# Nanobody design against a conserved bacterial protein

Target, a conserved protein from bacteria: MGCMSETTVTKNDQQSRYEAYIGGELAGFAEFRREGDVIVMPHTETFEAFSGKGVGSALARFALDDIACQNLSVRPDCTFIKGWLDKHPDHPVNVI

Starting nanobody binder (both chains numbered sequentially): QWQLVESGGGLVQAGGSLRLSCTASGFTGSIYNAGWYRQTAGNEREWVALISDDGRTFYADSVKGRFTISRDNAKNTVYLQMNSLKPEDTAVYYCTAYLPDSRGQLYEYWGQGTPVTVSS

The two are predicted to dock like this:
């Protein structure tokens, strides 16, 4: 039987951010904005109360999969997304 | 209530093939993007393949030419055809899918995983 992960990630287009929830509580977010064919990710925040639960990685994975599937490039201005990309060089998203 | 249901894993000899399936069972909408990851003990999940809502496909270098991701939108099902399997393909394979809620907001879902063992 398949089920949702403990961390639930969603794309909030109205607030221009990806959001992660644990137990219905916001655990972190990754902001984005579109500049032509580039998605700029300037800020990622993971809340300390949820430290060690993989929130930042879940946000990065979801966002970068989504951006790649849209055939867009990412500019990872925030250090967390940049660091995730450095650790996963074979991910298909184009990095600018 | 709906769920992602994975199937098709098991034991296979090197050089063999398996086809994994992942179905959004009970979901009345359509899968948006979907993909496959795999995980070995003590490691992070490793990306394997992605497929977009309009059918574009992406593969990790380690599986290019051997694995094919596809989708059947009428069945809300995503497939991973794995050919020319190697012992290093041994892992638990997880599907992921983006599915909308009642407002159209996309959420990420994961299957429970299906073990694949490739013996030499």
């Amino acid at each position: 039987m398949g089920c949702m992960s403990e961390t639930t990630v969603t794309k909030n287009d109205q607030q221009s951010r990806y959001e992660a929830y644990i137990g219905g509580e916001l655990a972190g977010f990754a902001e984005f904005r579109r500049e032509g064919d580039v998605i700029v990710m300037p800020h990622t925040e993971t809340f300390e109360a949820f430290s060690g639960k993989g929130v930042g990685s879940a946000l990065a994975r979801f966002a970068l999969d989504d951006i790649a599937c849209q055939n867009l490039s990412v500019r990872p201005d925030c250090t967390f997304i940049k660091g995730w990309l450095d650790k996963h060089p074979d991910h298909p998203v184009n990095v600018i | 209530q709906w769920q992602l249901v994975e199937s098709g894993g098991g034991l296979v000899q090197a050089g063999g093939s398996l086809r994994l399936s992942c179905t959004a069972s009970g979901f009345t909408g359509s899968i948006y993007n979907a993909g496959w990851y795999r995980q070995t003990a003590g490691n992070e999940r490793e990306w394997v393949a992605l497929i977009s809502d309009d059918g574009r496909t992406f593969y990790a270098d380690s599986v290019k030419g051997r694995f094919t991701i596809s989708r059947d939108n009428a069945k809300n099902t995503v497939y991973l055809q794995m050919n020319s399997l190697k012992p290093e393909d041994t892992a638990v394979y997880y599907c992921t899918a983006y599915l909308p809620d009642s407002r159209g907001q996309l959420y990420e879902y994961w299957g429970q995983g299906t073990p694949v063992t490739v013996s030499s």

All structures and binding effects described here are computed predictions, and none has been measured.

## CDR3 and CDR1

Step 1. What happens with lysine in place of Tyr98, phenylalanine in place of Tyr107 and threonine in place of Glu108, all in the binder's CDR3?

Prediction: Predicted affinity falls sharply, and the starting design remains the incumbent, the best so far. Tyr98 and Glu108 originally rest against target Phe62, and Tyr107 against target Thr8 and Thr10. The variant has no reliable binding pose, so blaming the loss of Tyr98's ring is only an inference.

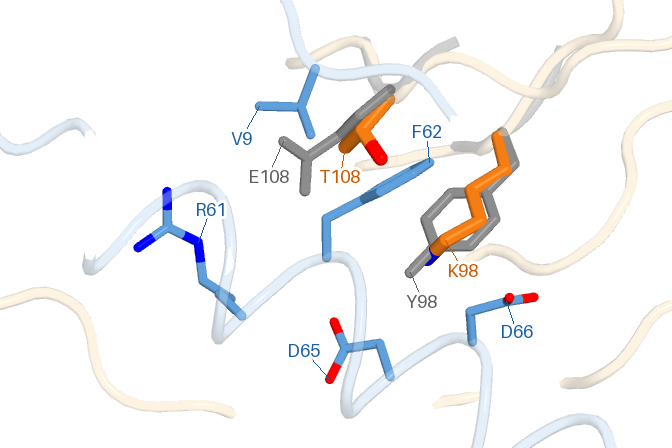
Lys98 and Thr108 overlaid on the earlier pose near target Phe62 and Asp65, with old side chains gray, new ones orange and target residues blue. Here and below, any dashes link polar atoms that lie close in one sampled model; the text follows the consensus of the predictions, so the two can differ.

Step 2. What about tryptophan in place of Tyr98, valine in place of Gln105 and asparagine in place of Tyr107?

Prediction: Predicted affinity falls, so the incumbent stays. Trp98 keeps target Phe62 and Asp65 and adds Asp66. However, Val105 cannot make glutamine's hydrogen bond to target Thr10, Asn107 retains only target Thr8, and binder Leu106 loses its backbone bond to target Lys11. The hold on the target's strand probably loosens.

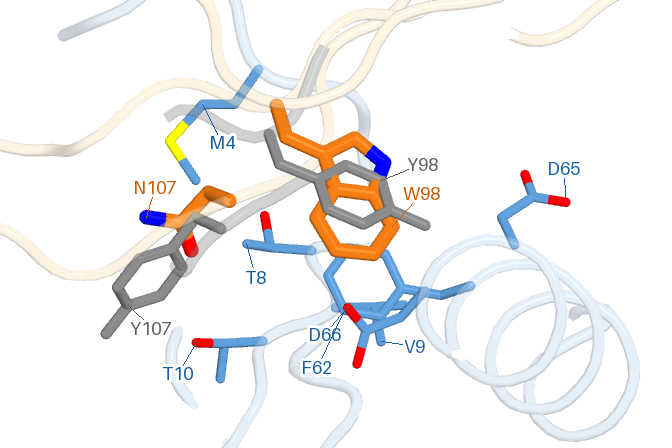
Trp98 and Asn107 with target Thr8, Thr10, Phe62 and Asp66.

Step 3. How does the binder fare with proline in place of CDR1's Asn33 and arginine in place of both Gln105 and Glu108?

Prediction: A steep fall in predicted affinity leaves the incumbent standing. Asn33 ordinarily touches target Cys69, while Glu108 pairs its backbone with target Val9. No dependable pose emerges; proline may distort CDR1, or nearby target Arg61 may repel Arg108.

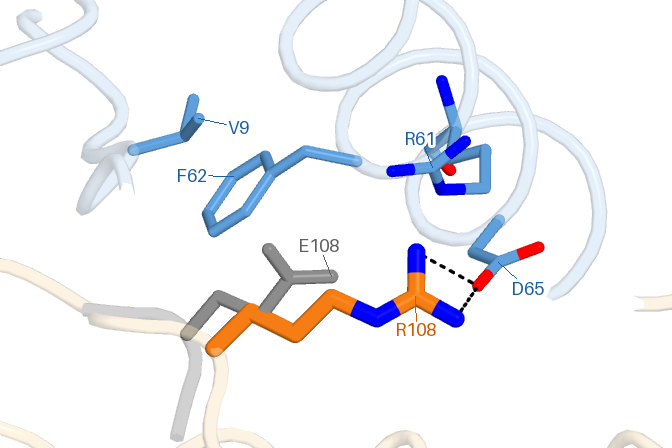
Arg108 with target Val9, Arg61 and Phe62.

Step 4. What follows from glutamate in place of Asn33 and phenylalanine in place of Tyr107?

Prediction: Predicted affinity falls heavily, and neither mutation is kept. Without a trustworthy pose, the fate of the contacts with target Cys69, Thr8 and Thr10 is unknown. Glutamate may suit the acidic target helix around Asp65 and Asp66 poorly, though losing tyrosine's hydroxyl could also matter.

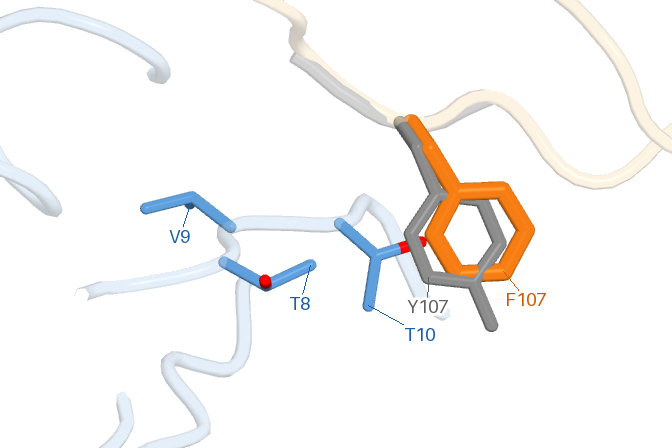
Phe107 overlaid on the earlier pose near target Thr8, Val9 and Thr10.

## CDR2 and the target helix

Step 5. What comes of phenylalanine in place of Ile51, leucine in place of Ser52, histidine in place of Phe58 and glutamine in place of Leu106?

Prediction: The fall in predicted affinity is large, and the incumbent holds. Its CDR2 residues Ser52 and Phe58 meet target Cys69 and Pro92 respectively, Ile51 grazes Cys69, and Leu106 bonds to the strand through its backbone. Extra bulk may crowd CDR2, but the variant cannot be placed reliably.

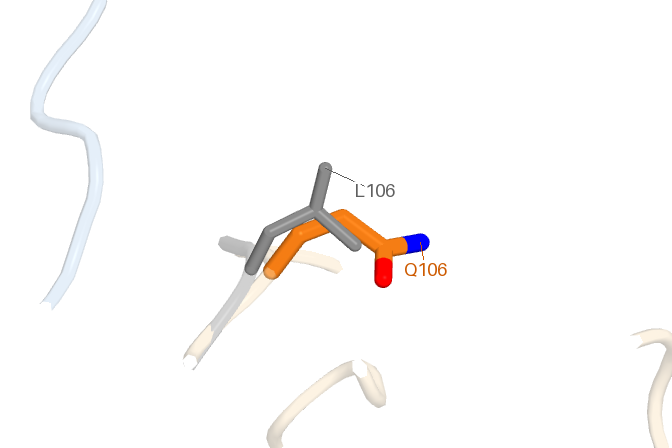
Gln106 overlaid on the earlier pose, with no target residue close enough to draw.

Step 6. What about methionine in place of Leu50, leucine in place of Ile51 and alanine in place of Leu106?

Prediction: Predicted affinity falls far below the incumbent's. Leu50 normally nestles against target Asp65, Cys69 and Pro92. Flexible methionine might fit there less well, but with the pose uncertain, contacts cannot explain the result.

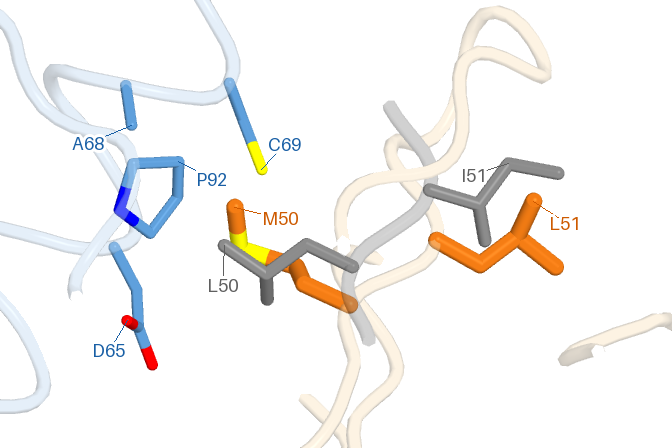
Met50 and Leu51 with target Asp65, Cys69 and Pro92.

Step 7. How do phenylalanine in place of Arg56 and methionine in place of Phe58 fare?

Prediction: Predicted affinity falls, and both are dropped. Phe56 lies against target Asn71 but cannot replace arginine's hydrogen bond to the target Cys69 backbone. Met58 keeps target Pro92 and adds Ala68, while binder Leu106 loses its pairing with target Lys11. The new packing apparently does not repay the lost bonds.

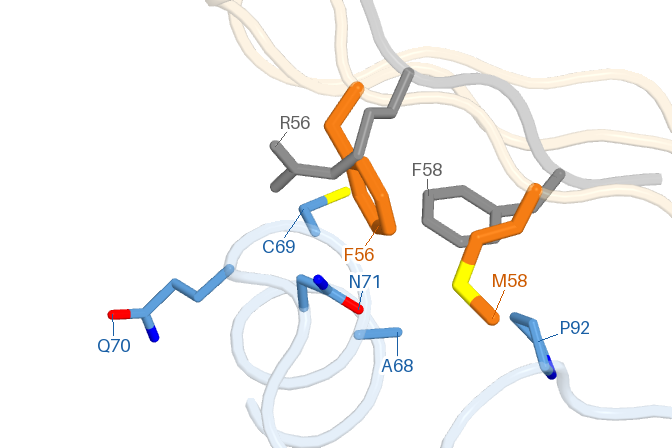
Met58 and Phe56 with target Ala68, Cys69, Asn71 and Pro92.

Step 8. What happens with tyrosine in place of both Ser52 and Arg56, and glutamine in place of Phe58?

Prediction: Predicted affinity falls steeply, so the incumbent remains. The original residues engage target Cys69 and Pro92, whereas the variant finds no convincing pose. Tyrosine may be too large for serine's space, and glutamine too polar a partner for proline.

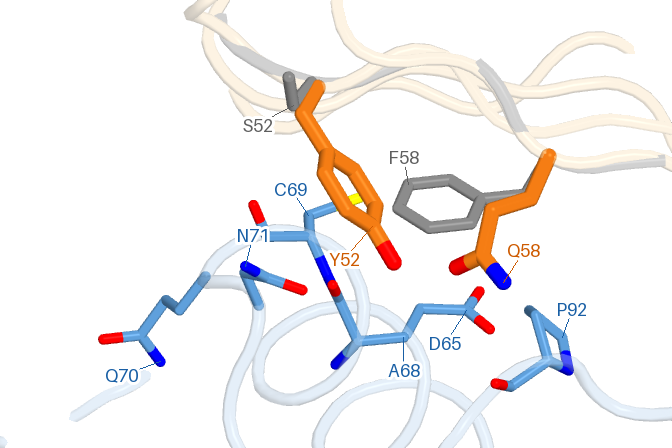
Tyr52 and Gln58 overlaid on the earlier pose near target Cys69 and Pro92.

## CDR3 and the neighbouring loops

Step 9. What results from valine in place of Asn33, tyrosine in place of Phe58 and arginine in place of both Gln105 and Glu108?

Prediction: Predicted affinity falls sharply, and nothing carries forward. The replaced residues contact target Cys69, Pro92, Thr10 and Val9, and no clear pose shows what succeeds those contacts. The arginines shared with step 3 are suspects, but neither is isolated.

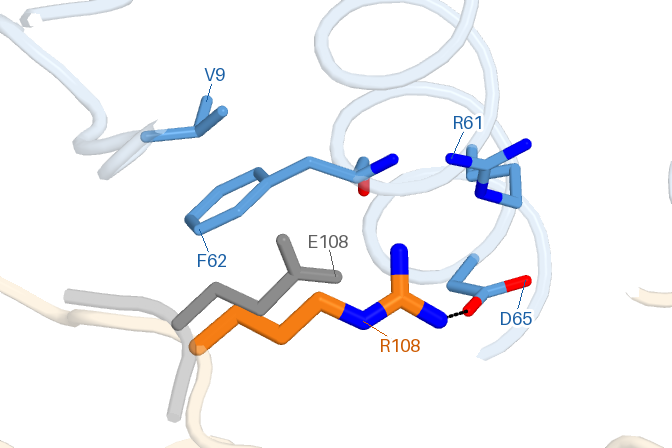
Arg108 among target Val9, Arg61, Phe62 and Asp65.

Step 10. What about lysine in place of Arg56, arginine in place of Tyr107 and tryptophan in place of Tyr109?

Prediction: Predicted affinity falls, leaving the incumbent in place. Arg107 preserves contact with target Thr8 and Thr10, but Lys56 loses the bond to target Cys69, and Trp109 leaves target Met4. Binder Leu106 also loses its bond to Thr10. These scattered losses plausibly add up.

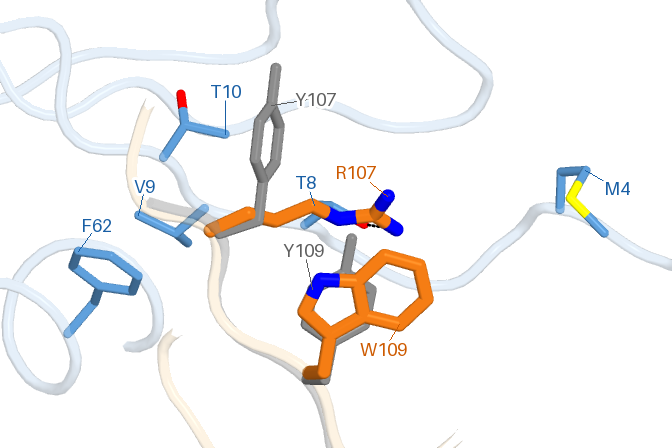
Arg107 and Trp109 with target Met4, Thr8 and Thr10.

Step 11. What do tyrosine in place of Phe58 and arginine in place of Glu108 do by themselves?

Prediction: A large fall in predicted affinity rules out the pair. The original packing against target Pro92 and Phe62 gives way to an uncertain pose. Every Arg108 variant so far fares badly, consistent with repulsion from target Arg61, although Tyr58 may contribute.

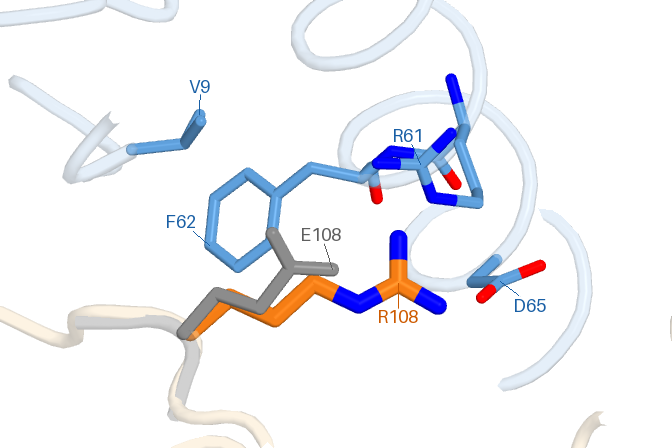
Arg108 overlaid on the earlier pose near target Arg61 and Phe62.

Step 12. What follows from arginine in place of Gln105 and asparagine in place of Leu106?

Prediction: Predicted affinity rises, making this the incumbent. Arg105 trades a hydrogen bond to target Thr10 for packing against target Tyr21. Where Leu106 bonded to target Thr10 and Lys11, Asn106 touches target Phe62 and bonds to the target Val9 backbone through both backbone and side chain, something leucine cannot do.

The pose shifts too. Binder Tyr32 gains target Phe62 and a hydrogen bond to Asp66, while framework Tyr37 releases target Arg61 and Asp65, and framework Glu44 releases target His88. The benefit may come from the whole rearrangement.

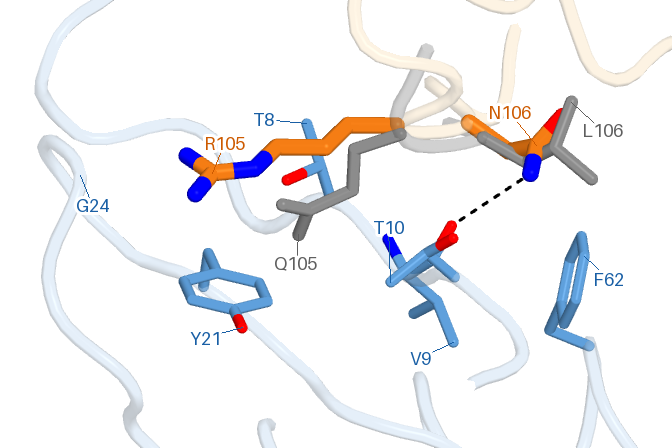
Asn106 and Arg105 near target Val9, Tyr21 and Phe62, with the old binder overlaid on the new pose.

Step 13. What happens with arginine in place of Tyr32, lysine in place of Leu50 and asparagine in place of both Tyr98 and Tyr107?

Prediction: Predicted affinity falls steeply, and the incumbent stays. Its Tyr32 and Tyr98 lean on target Phe62 and bond to Asp66 and Asp65 respectively; Leu50 meets target Cys69 and Pro92, and Tyr107 target Thr8. The variant lacks a credible pose, suggesting that charges complementary to the helix cannot replace this packing.

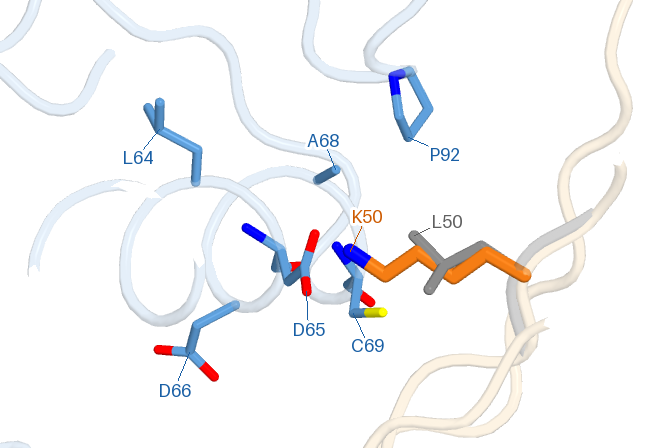
Lys50 overlaid on the earlier pose near target Asp65, Cys69 and Pro92.

Step 14. How do aspartate in place of Leu50 and tyrosine in place of Gly104 fare?

Prediction: Predicted affinity falls greatly, and both are discarded. No pose is dependable, but aspartate would bring charge to leucine's nonpolar site by target Cys69 and Pro92. Tyrosine might also disrupt the backbone shape that lets Gly104 bond to target Thr10.

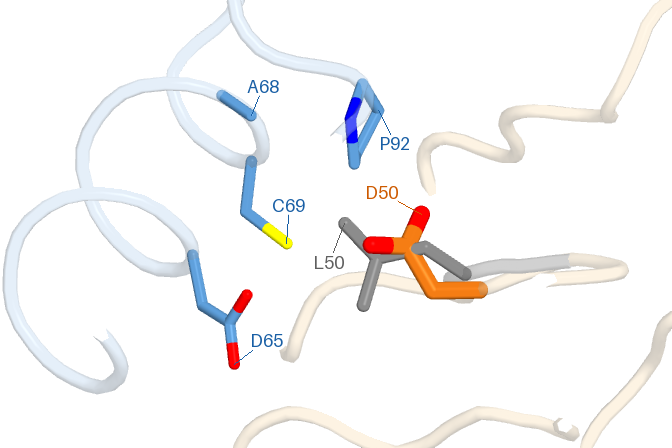
Asp50 overlaid on the earlier pose near target Asp65, Cys69 and Pro92.

## The target's N-terminal segment and helix end

Step 15. What comes of isoleucine in place of Asn33, histidine in place of Arg56 and threonine in place of Tyr107?

Prediction: Predicted affinity rises, and all three join the incumbent. Ile33 extends contact from target Cys69 to Asp65 and Asp66, Thr107 moves from target Thr8 to Met4, and binder Tyr98 gains target Val9. His56 gives up arginine's bond to Cys69 and its contact with target Gln70. Broader packing along the helix may outweigh that loss.

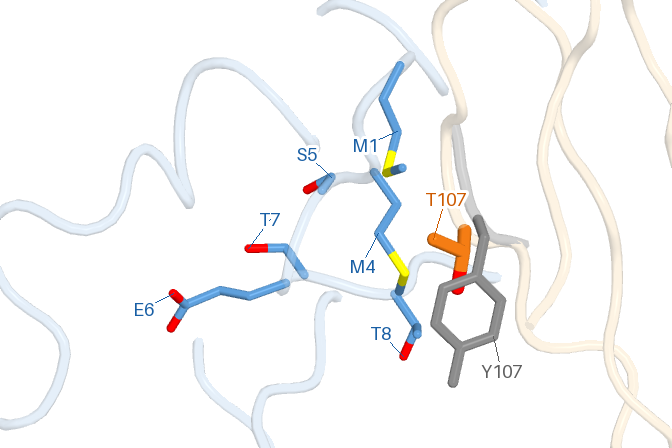
Thr107 with target Met4, Glu6 and Thr8.

Step 16. What about serine in place of Asp53, alanine in place of Thr57, serine in place of Arg103 and tryptophan in place of Thr107?

Prediction: A rise in predicted affinity makes this the incumbent. Trp107 exchanges target Met4 for Glu6 and Thr8. Its broad ring is a plausible contributor, since the other mutated positions make no lasting target contact before or after, but it is not tested alone.

Elsewhere, binder Trp47 gains a backbone bond to target Asp90, binder Arg105 reaches Thr8, and binder Trp110 switches backbone partners from target Cys3 to Gly2. Binder Phe58 leaves target Pro92, and binder Glu108 loses its pairing with target Ser5.

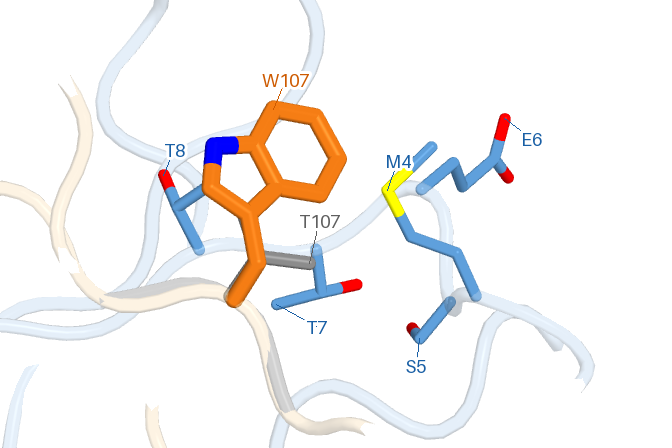
Trp107 with target Met4, Glu6 and Thr8.

Step 17. What results from threonine in place of Phe58 and methionine in place of Glu108?

Prediction: Predicted affinity holds about level, so the incumbent stays. Thr58 keeps target Ala68 and swaps Cys69 and Asn71 for Pro92, while binder Ile33 also leaves Cys69. Met108 replaces a salt bridge to target Arg61 with packing, suggesting that the bridge is dispensable here, unless the mutations offset each other.

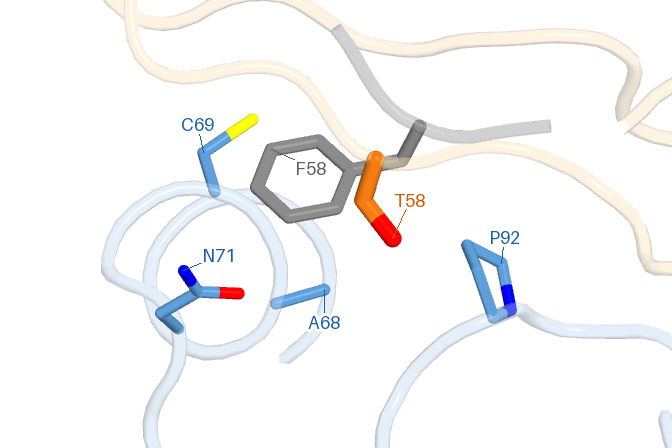
Thr58 with target Ala68, Cys69, Asn71 and Pro92.

Step 18. What happens with leucine in place of Ile33 and isoleucine in place of Trp107?

Prediction: Predicted affinity falls sharply, and neither is adopted. Leu33 touches the same helix residues, while Ile107 keeps target Thr8 and trades Glu6 for Met4. Backbone bonds to target Ser5 and Cys3 return, but binder Tyr98 and Gly104 lose their bonds to target Asp65 and Thr10, and binder Arg105 leaves Thr8. CDR3 seems to sit less well, and either mutation could be responsible.

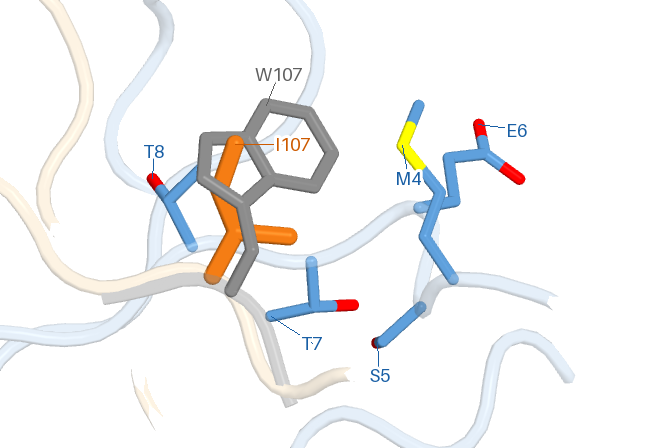
Ile107 with target Met4, Glu6 and Thr8.

## The whole interface

The best design comes from step 16, with predicted affinity far above the start: QWQLVESGGGLVQAGGSLRLSCTASGFTGSIYIAGWYRQTAGNEREWVALISSDGHAFYADSVKGRFTISRDNAKNTVYLQMNSLKPEDTAVYYCTAYLPDSSGRNWEYWGQGTPVTVSS

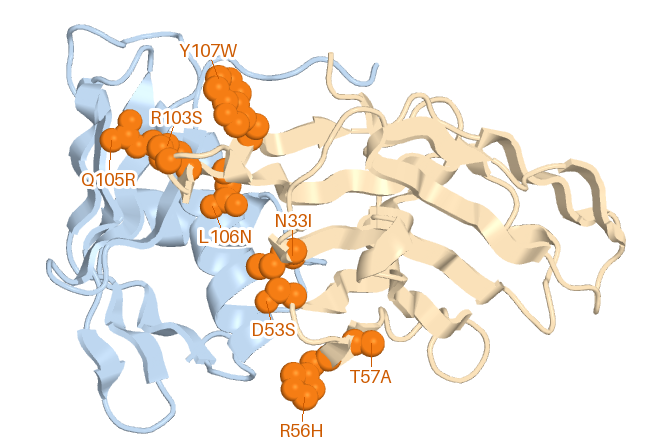
The final complex, with the target pale blue, the binder pale orange and side chains that differ from the start as orange spheres.

The predictions favor a binder that holds both the target's helix and its strand. At the helix, binder Tyr32 and Tyr98 offer rings to target Phe62 and hydrogen bonds to Asp66 and Asp65, while nonpolar Ile33 and Leu50 and small Ser52 cover target Cys69. Along the strand, they favor glycine at binder position 104, a long arginine at 105 reaching target Tyr21, an amide at 106 bonding to target Val9, and tryptophan at 107. Framework Trp47 and Trp110 add anchors at target Asp90 and Gly2.

Binder positions 58 and 108 tolerate threonine and methionine together. Because mutations always come in groups, the cautions are inferences: the predictions favor avoiding charge at 50, bulk at 52 or 104, loss of the ring at 98, and arginine at 108.